# Nanobody design against a Rosistilla CheX-like protein

The target is a chemotaxis phosphatase CheX-like domain-containing protein from Rosistilla.

Target sequence: MLTSENQAFQKAVEEILASCLSCDATLKEIGETTPADRIHEIKGIIGISGAICGTAALSITRDFAYKATGALLGETPTELNSDVVDAVGEIVNMIAGRARVLLGNEATNMSLPSVILGQCEIAFGSENHGTCLRFETPWGPVSMELVLKQQSNSPIPNVTPVAILA

Starting nanobody binder, numbered sequentially along the chain: EVQLVESGGGLVQAGGSLRLFCAASGFTLRKHIMAWLRQAPGKRREWVALIFGGGNADYADSVKDRFTISRDNAKNTVSLQMNSLKPEDTAIYFCAREKYGRALLWGQGTQVTVSS

Predicted structure:
Amino acid sequence: MLTSENQAFQKAVEEILASCLSCDATLKEIGETTPADRIHEIKGIIGISGAICGTAALSITRDFAYKATGALLGETPTELNSDVVDAVGEIVNMIAGRARVLLGNEATNMSLPSVILGQCEIAFGSENHGTCLRFETPWGPVSMELVLKQQSNSPIPNVTPVAILA
Amino acid sequence: EVQLVESGGGLVQAGGSLRLFCAASGFTLRKHIMAWLRQAPGKRREWVALIFGGGNADYADSVKDRFTISRDNAKNTVSLQMNSLKPEDTAIYFCAREKYGRALLWGQGTQVTVSS
């Protein structure tokens, strides 16, 4: 059973990939983050604060990132460069923004995205468990890792994930 | 020296059309995400449309199918074709260079007034 946050992010991934990349994503699995998720070489990470707080991370392969960059910028890169970083950051930002709209929560703020190049694990606090939405696409696997909770009247926390290079 | 200058605003009757232009100077538009924003009296500035460096575009639901954003990288311009205008489209329209949904540079704006 998906939470409303997980449902909003599932729909946001599907809609953004379809509309902005012409790349249909199909949700295949929902679970916890596992060591197998390390095959994703690139992560776009964005912090969310306010009525909903936590972290959302888009995990993709190099091949996916190159194709997505080509779709957004009109030139497909042949190496990991600043265009790839910009495109991945824009994609995770659009997904988080769309999910925020679907949740109807105008009191939610988003950080600037961060992009990590290279295999890594995202570590959450000792009592936080991430939910991983795993999608198949024509361009390879895509995962969305979420550590989110609703707040109604709390100060806006500074929620920053810790990236550990493998 | 880096600036965006909007033009093409004016008064138009409901159902009419108008084309806005944005000229960039001091930088090239190539690869930059460009957007149109608008601010109606008493309201927050809202996103209207954006266009990626490769030419793909996205629109706010309220203007979808009526407005078309386009770019001409050779002329260093962005335009917004506005059709089937409604009184609620009345606003100051701003051209912006954006990153991650944030307008990092915008112009002084051009007024669009749609009479009923």
């Amino acid at each position: 059973m998906l939470t409303s946050e997980n449902q909003a992010f599932q729909k946001a991934v599907e809609e953004i990939l379809a509309s902005c990349l012409s790349c249909d994503a199909t949700l295949k699995e929902i679970g916890e983050t596992t060591p197998a998720d390390r095959i994703h070489e690139i992560k776009g990470i964005i912090g969310i604060s306010g009525a909903i707080c936590g972290t959302a991370a888009l995990s993709i392969t190099r091949d996916f990132a190159y194709k997505a960059t080509g779709a957004l910028l009109g030139e497909t890169p042949t190496e990991l460069n600043s265009d790839v970083v910009d495109a991945v950051g824009e994609i995770v930002n659009m997904i988080a923004g769309r999910a925020r709209v679907l949740l109807g929560n105008e009191a939610t703020n988003m950080s600037l995205p961060s992009v990590i190049l290279g295999q890594c694990e995202i570590a959450f606090g000792s009592e936080n468990h991430g939910t991983c939405l795993r999608f198949e696409t024509p361009w390879g696997p895509v995962s969305m890792e979420l550590v989110l909770k609703q707040q109604s009247n709390s100060p806006i926390p500074n929620v920053t994930p810790v990236a550990i290079l493998a | 020296e880096v600036q965006l200058v909007e033009s093409g605003g004016g008064l138009v009757q409901a159902g009419g059309s108008l084309r806005l232009f944005c000229a960039a100077s001091g930088f090239t538009l190539r690869k930059h995400i460009m957007a149109w924003l608008r601010q109606a009296p008493g309201k927050r500035r809202e996103w209207v449309a954006l266009i990626f460096g490769g030419g793909n575009a996205d629109y706010a639901d309220s203007v979808k199918d009526r407005f078309t954003i386009s770019r001409d990288n050779a002329k260093n311009t962005v335009s917004l074709q506005m059709n089937s205008l409604k009184p609620e489209d009345t606003a100051i329209y701003f051209c912006a260079r954006e990153k991650y949904g944030r307008a990092l540079l915008w112009g002084q704006g051009t007024q669009v007034t749609v009479s009923s």

Every structure here is a computed model, and every binding outcome is a prediction rather than a measurement.

## CDR2 and the target surface around Leu72

Does Phe52→Leu in the binder's CDR2 compromise binding relative to the starting design? No, it is predicted to match it. Phenylalanine rests against target Leu72 and Met94, while leucine meets target Cys20 instead. One hydrophobic contact may compensate for the others, but with nothing gained, Phe52 stays.

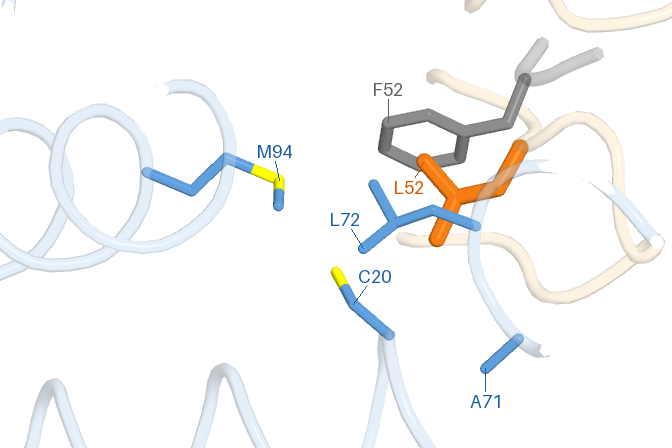
Phe52→Leu, with the old side chain in gray, the new one in orange, and target Cys20, Leu72 and Met94 in blue. In every panel, a dashed line is a polar contact in that particular model; a bond that most other predictions lack is treated as absent in the text.

Could Gly54→Ala in CDR2 weaken the interaction? Unlikely; it is predicted to strengthen it. Alanine keeps glycine's backbone-to-backbone hydrogen bond with target Leu72 and adds packing against Leu72 and Leu73. Its methyl group probably fills a small hydrophobic space. This variant becomes the best design so far.

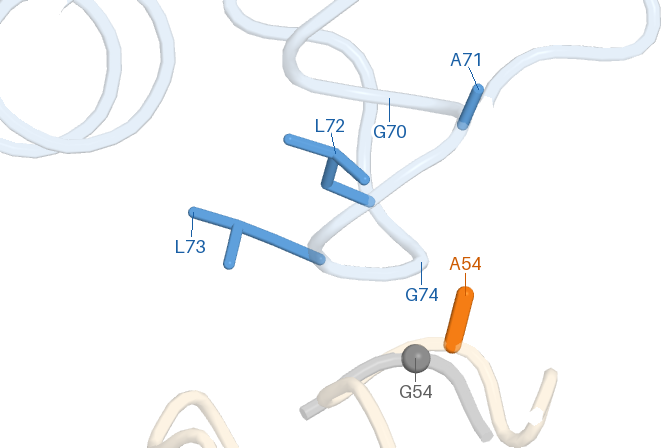
Gly54→Ala beside target Leu72 and Leu73.

Would Ile33→Leu in CDR1, together with Ala54→Thr, help or hurt? Hurt, and badly, according to the prediction. Binder residue 33 touches target Glu90 either way. Thr54 trades alanine's hydrogen bond and leucine contacts for packing against target Ala71 and Gly74, and binder Asn56 loses its hydrogen bond to the target's Cys20 backbone. The branched threonine may displace the loop, though the two substitutions cannot be judged separately.

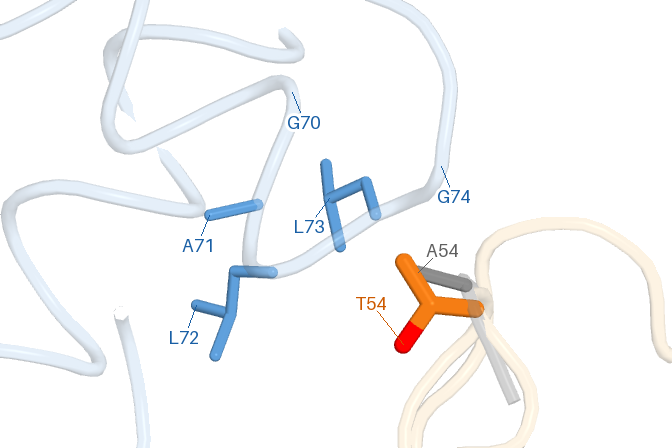
Ala54→Thr beside target Ala71, Leu72 and Gly74.

Does Ala54→Arg compromise binding relative to the best design so far? Yes, predicted binding suffers greatly. Arginine lies against target Ala71 and forms hydrogen bonds to its backbone and to Ser22. These apparently cannot replace alanine's backbone bond to target Leu72 and its close fit against Leu72 and Leu73.

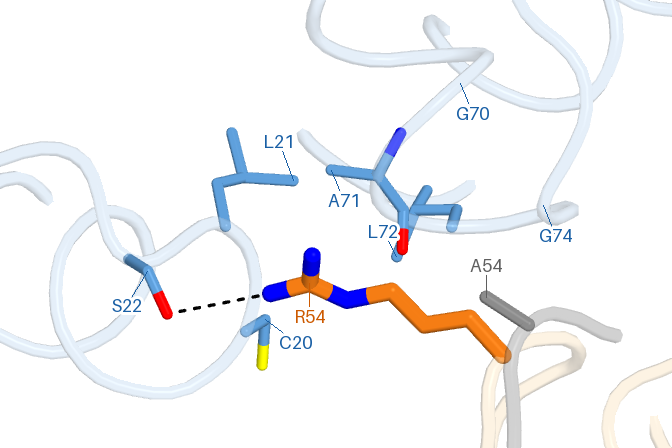
Ala54→Arg with target Ser22, Ala71 and Leu72.

Could Ala54→His weaken the interaction? Yes, it is expected to weaken it sharply. Like threonine, histidine touches target Ala71 and Gly74 while giving up the Leu72 hydrogen bond and the leucine packing. Its ring is probably too large to sit where the methyl group does.

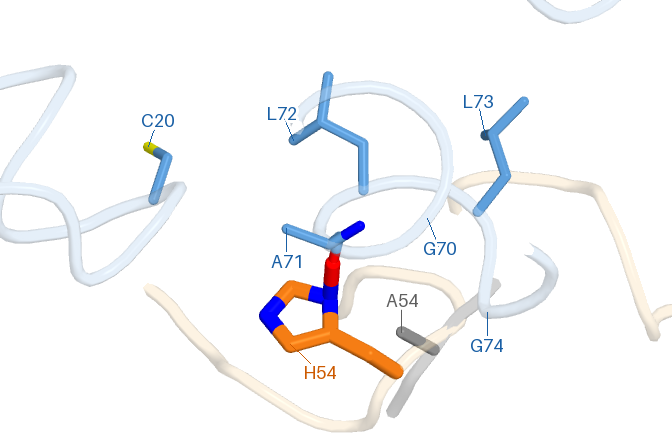
Ala54→His with target Ala71, Leu72 and Gly74.

Would Ala54→Gly, paired with Arg102→Gln in CDR3, help or hurt? Hurt, in the model. Glycine loses the packing against target Leu72 and Leu73, and its backbone bond moves to Ala71. Arg102 leans on target Leu112, whereas glutamine finds no lasting partner. Undoing the earlier alanine gain could explain the decline, so glutamine's share is unclear. Ala54 and Arg102 stay.

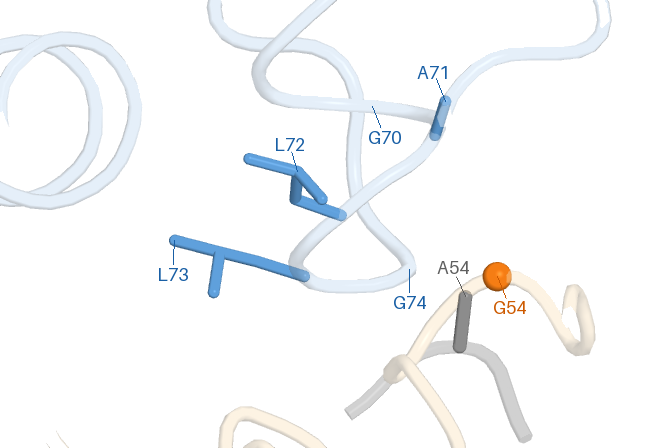
Ala54→Gly beside target Ala71, Leu72 and Leu73.

## The CDRs around target Glu90 and Leu72

Does Ile33→Phe, together with Asp58→Leu in CDR2, compromise binding? No, it is a predicted improvement. Phe33 keeps isoleucine's contact with target Glu90 and also reaches Leu72. Leu58 just grazes target Cys20, where aspartate has no stable contact. Broader hydrophobic coverage is a plausible reason, although neither substitution is tested alone. Both are carried forward.

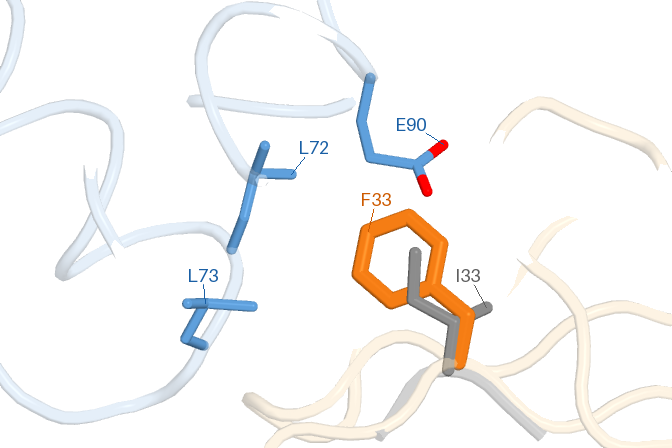
Ile33→Phe with target Leu72, Leu73 and Glu90.

Could Tyr100→Ile in CDR3 weaken the interaction? Yes, the model suggests it does. Tyrosine lies across target Gly89, Glu90 and Pro113, with its backbone hydrogen-bonded to Glu90 and Asn93. Isoleucine loses the Gly89 contact and the Asn93 bond, probably because a short, branched side chain covers this surface less well than a flat ring. A new salt bridge between binder Asp61 and target Arg98 does not make up the difference.

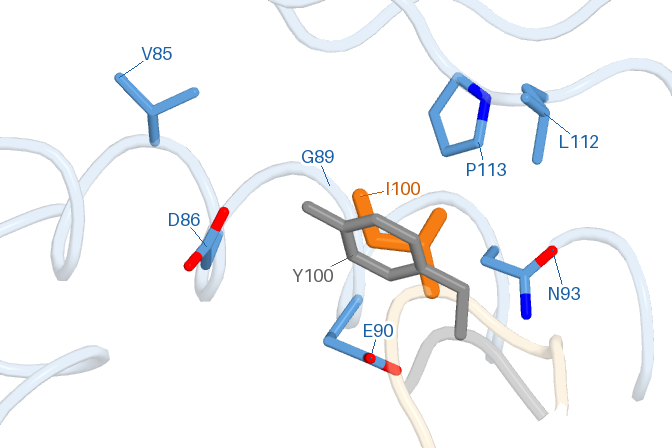
Tyr100→Ile with target Gly89, Glu90, Asn93 and Pro113.

Would Phe52→His help or hurt? It is predicted to hurt. In the best design so far, Phe52 nestles against target Cys20, Leu72 and Met94, and histidine keeps all but Met94. Leucine also lacks that contact, at no cost in the starting design, so the likelier problem is histidine's polarity in a hydrophobic patch.

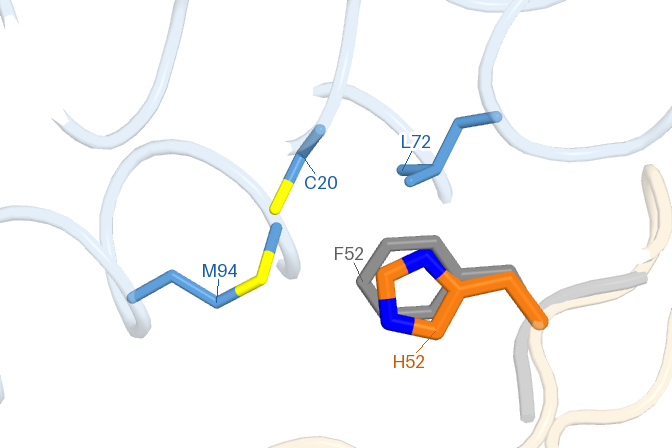
Phe52→His with target Cys20, Leu72 and Met94.

Does Lys31→Ala in CDR1, combined with Tyr100→Thr, compromise binding? Yes, the predicted loss is large. Lys31 forms salt bridges with target Glu75 and Asp83, while alanine only brushes Leu73. Binder Arg30 also loses its bridge to Glu75, though binder Asp61 gains one with target Arg98. Thr100 keeps the backbone hydrogen bonds and the contacts with target Gly89 and Pro113, and packs against Asn93 in place of Glu90. The lost charge pairs may matter most, but the missing ring could contribute too.

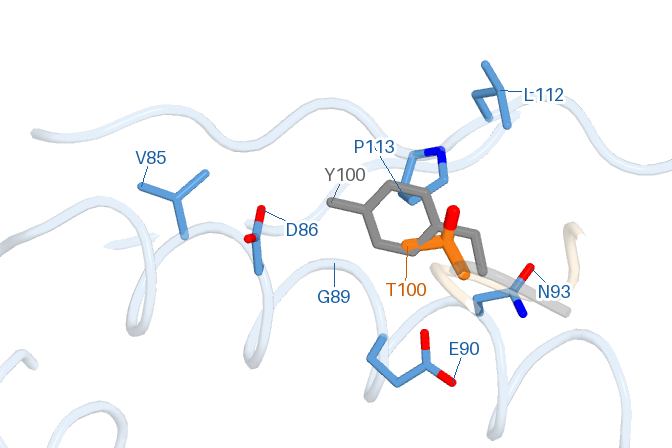
Tyr100→Thr with target Gly89, Glu90, Asn93 and Pro113.

## CDR2 and its flank

Could Tyr59→Phe in CDR2 weaken the interaction? Unlikely; predicted binding stays similar. Neither residue makes a persistent contact with the target, so removing the hydroxyl group seems to matter little. Tyr59 is retained.

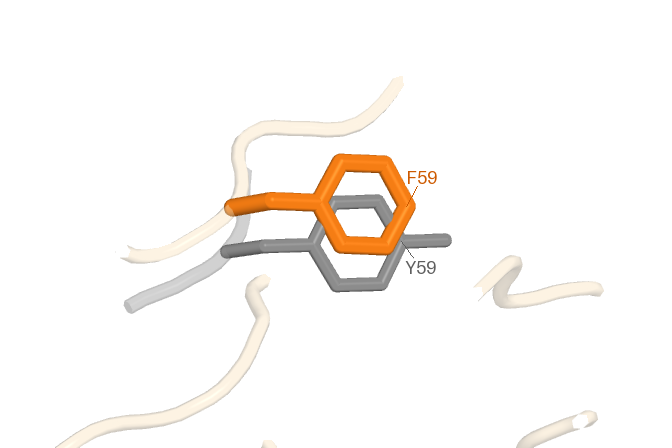
Tyr59→Phe, with no target residue near enough to be drawn.

Would Ala54→Arg help or hurt now that the binder carries Phe33 and Leu58? Hurt, again by a wide predicted margin. Alanine's hydrogen bond and packing at target Leu72 and Leu73 disappear, and this time arginine finds no steady partner. Binder Asp61 pairs with target Arg98 without rescuing the variant. Position 54 still appears too cramped for a long side chain.

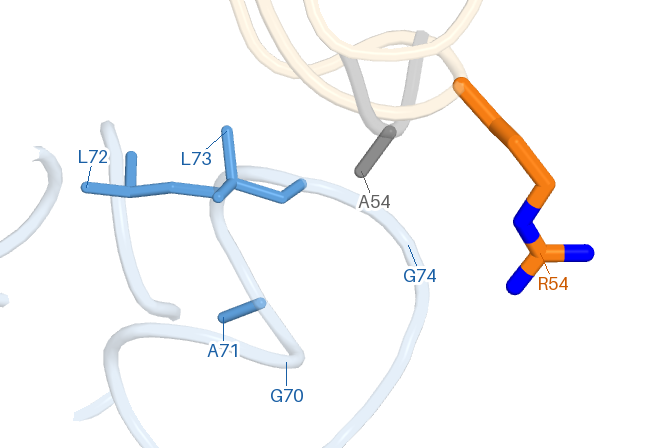
Ala54→Arg with the target stretch from Gly70 to Gly74.

## CDR3 and the neighboring loops

Does Gly101→Thr in CDR3 compromise binding? No, in the model it matches the best design so far. Glycine only skims target Glu90 and Asn93, while threonine forms a hydrogen bond to Asn93. That bond may gain little because it replaces bonds to water. Gly101 stays.

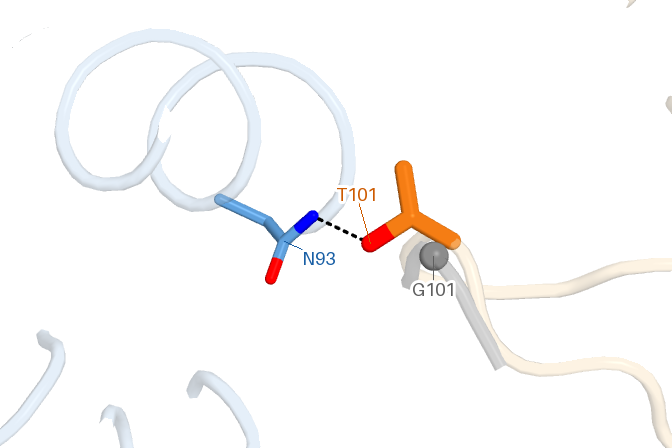
Gly101→Thr beside target Asn93.

Could Leu29→Ile in CDR1, together with Tyr100→Ile, weaken the interaction? Yes, weaker binding is expected. Binder residue 29 has no lasting target contact in either form. Ile100 loses tyrosine's packing against target Gly89 and Glu90 and its backbone bond to Asn93, though it touches Asn93 and Pro113.

Elsewhere, binder Arg30 loses its bridge to target Glu75, binder Ala54 stops packing against target Leu72, and binder Glu98 comes close to the like-charged target Glu90. The bridge from binder Asp61 to target Arg98 reappears. The decline agrees with that of Tyr100→Ile alone, leaving the effect of Ile29 unknown.

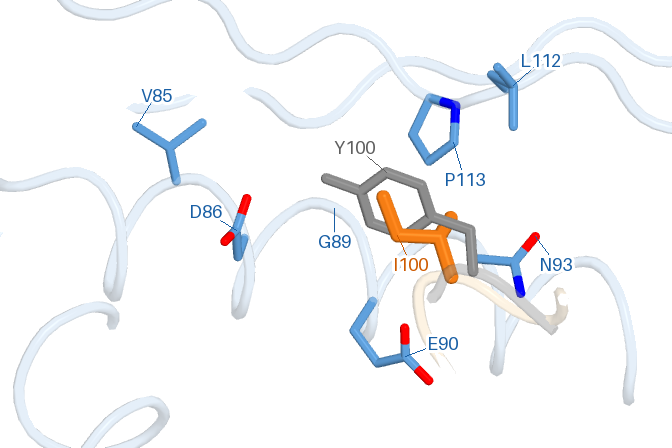
Tyr100→Ile among target Gly89, Glu90, Asn93 and Pro113.

Would Glu98→Ile in the binder's CDR3 help or hurt? Help, according to the prediction. Glutamate has no stable target contact, whereas isoleucine settles against target Ile164, and binder Lys31 gains a contact with target Leu73. The benefit probably comes from added hydrophobic packing, and perhaps from removing a negative charge near target Glu90. Ile98 is carried forward.

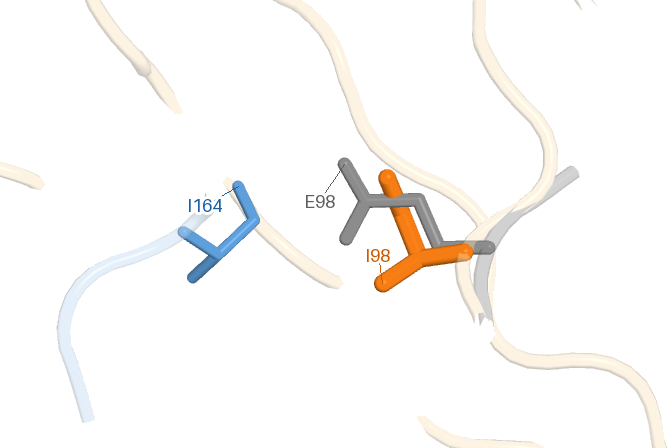
Glu98→Ile beside target Ile164.

Does Phe52→Tyr compromise binding relative to the best design so far? Yes, modelled binding falls steeply. Tyrosine keeps the contact with target Leu72 but loses Cys20 and Met94. Binder Lys31 and Ala54 also lose their packing against target Leu73 and Leu72, respectively. The hydroxyl group adds both polarity and length, which may push the loops out of place. Phe52 stays.

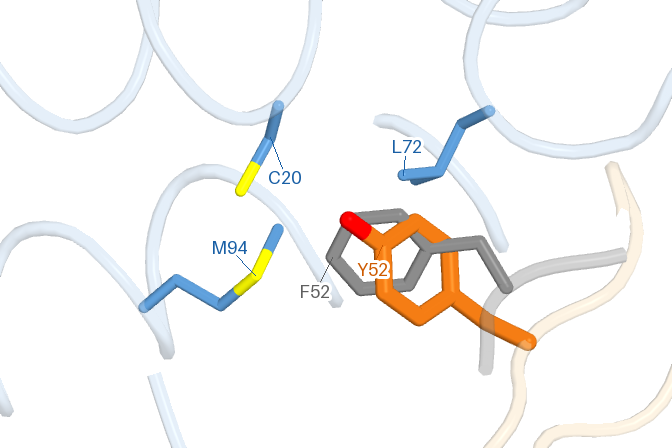
Phe52→Tyr with target Cys20, Leu72 and Met94.

## The whole interface

The best design overall carries Ile33→Phe, Gly54→Ala, Asp58→Leu and Glu98→Ile. It is predicted to bind far better than the starting design, and its interface is modelled with confidence.

Final sequence: EVQLVESGGGLVQAGGSLRLFCAASGFTLRKHFMAWLRQAPGKRREWVALIFGAGNALYADSVKDRFTISRDNAKNTVSLQMNSLKPEDTAIYFCARIKYGRALLWGQGTQVTVSS

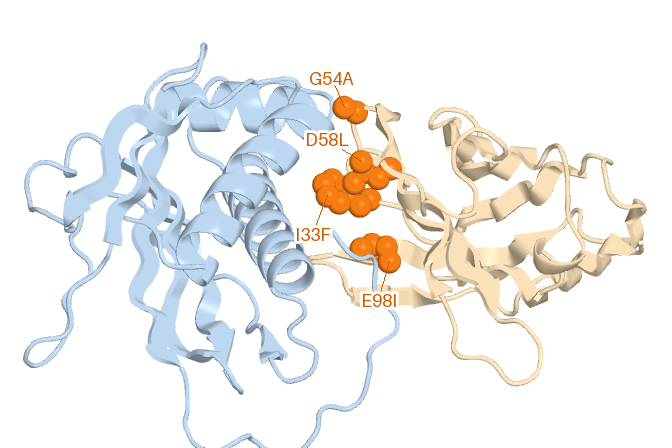
The final complex, with the target in pale blue, the binder in pale orange and the side chains that differ from the start as orange spheres.

The predictions favor a binder that covers the target's hydrophobic patch at Cys20, Leu72 and Met94 with closely fitting nonpolar side chains. Phenylalanine suits binder position 52, with leucine comparable in the starting design, and Phe33 and Leu58 are favored as a pair. Position 54 does best with alanine, which adds packing while preserving the backbone bond to target Leu72. Binder Ile98 joins Trp47 and Leu50 in another hydrophobic cluster around target Ile164.

The favored design also keeps a broad aromatic ring at binder position 100, over target Gly89, Glu90, Asn93 and Pro113. Positive side chains face the target's acidic residues: binder Arg30 and Lys31 pair with Glu75, Lys31 with Asp83, and Lys99 with Asp86, though none is tested alone.

The predictions argue against side chains larger than alanine at binder position 54, polar rings at 52, and short, branched replacements for Tyr100. They also give little reason to trade a snug existing fit for a new hydrogen bond or salt bridge.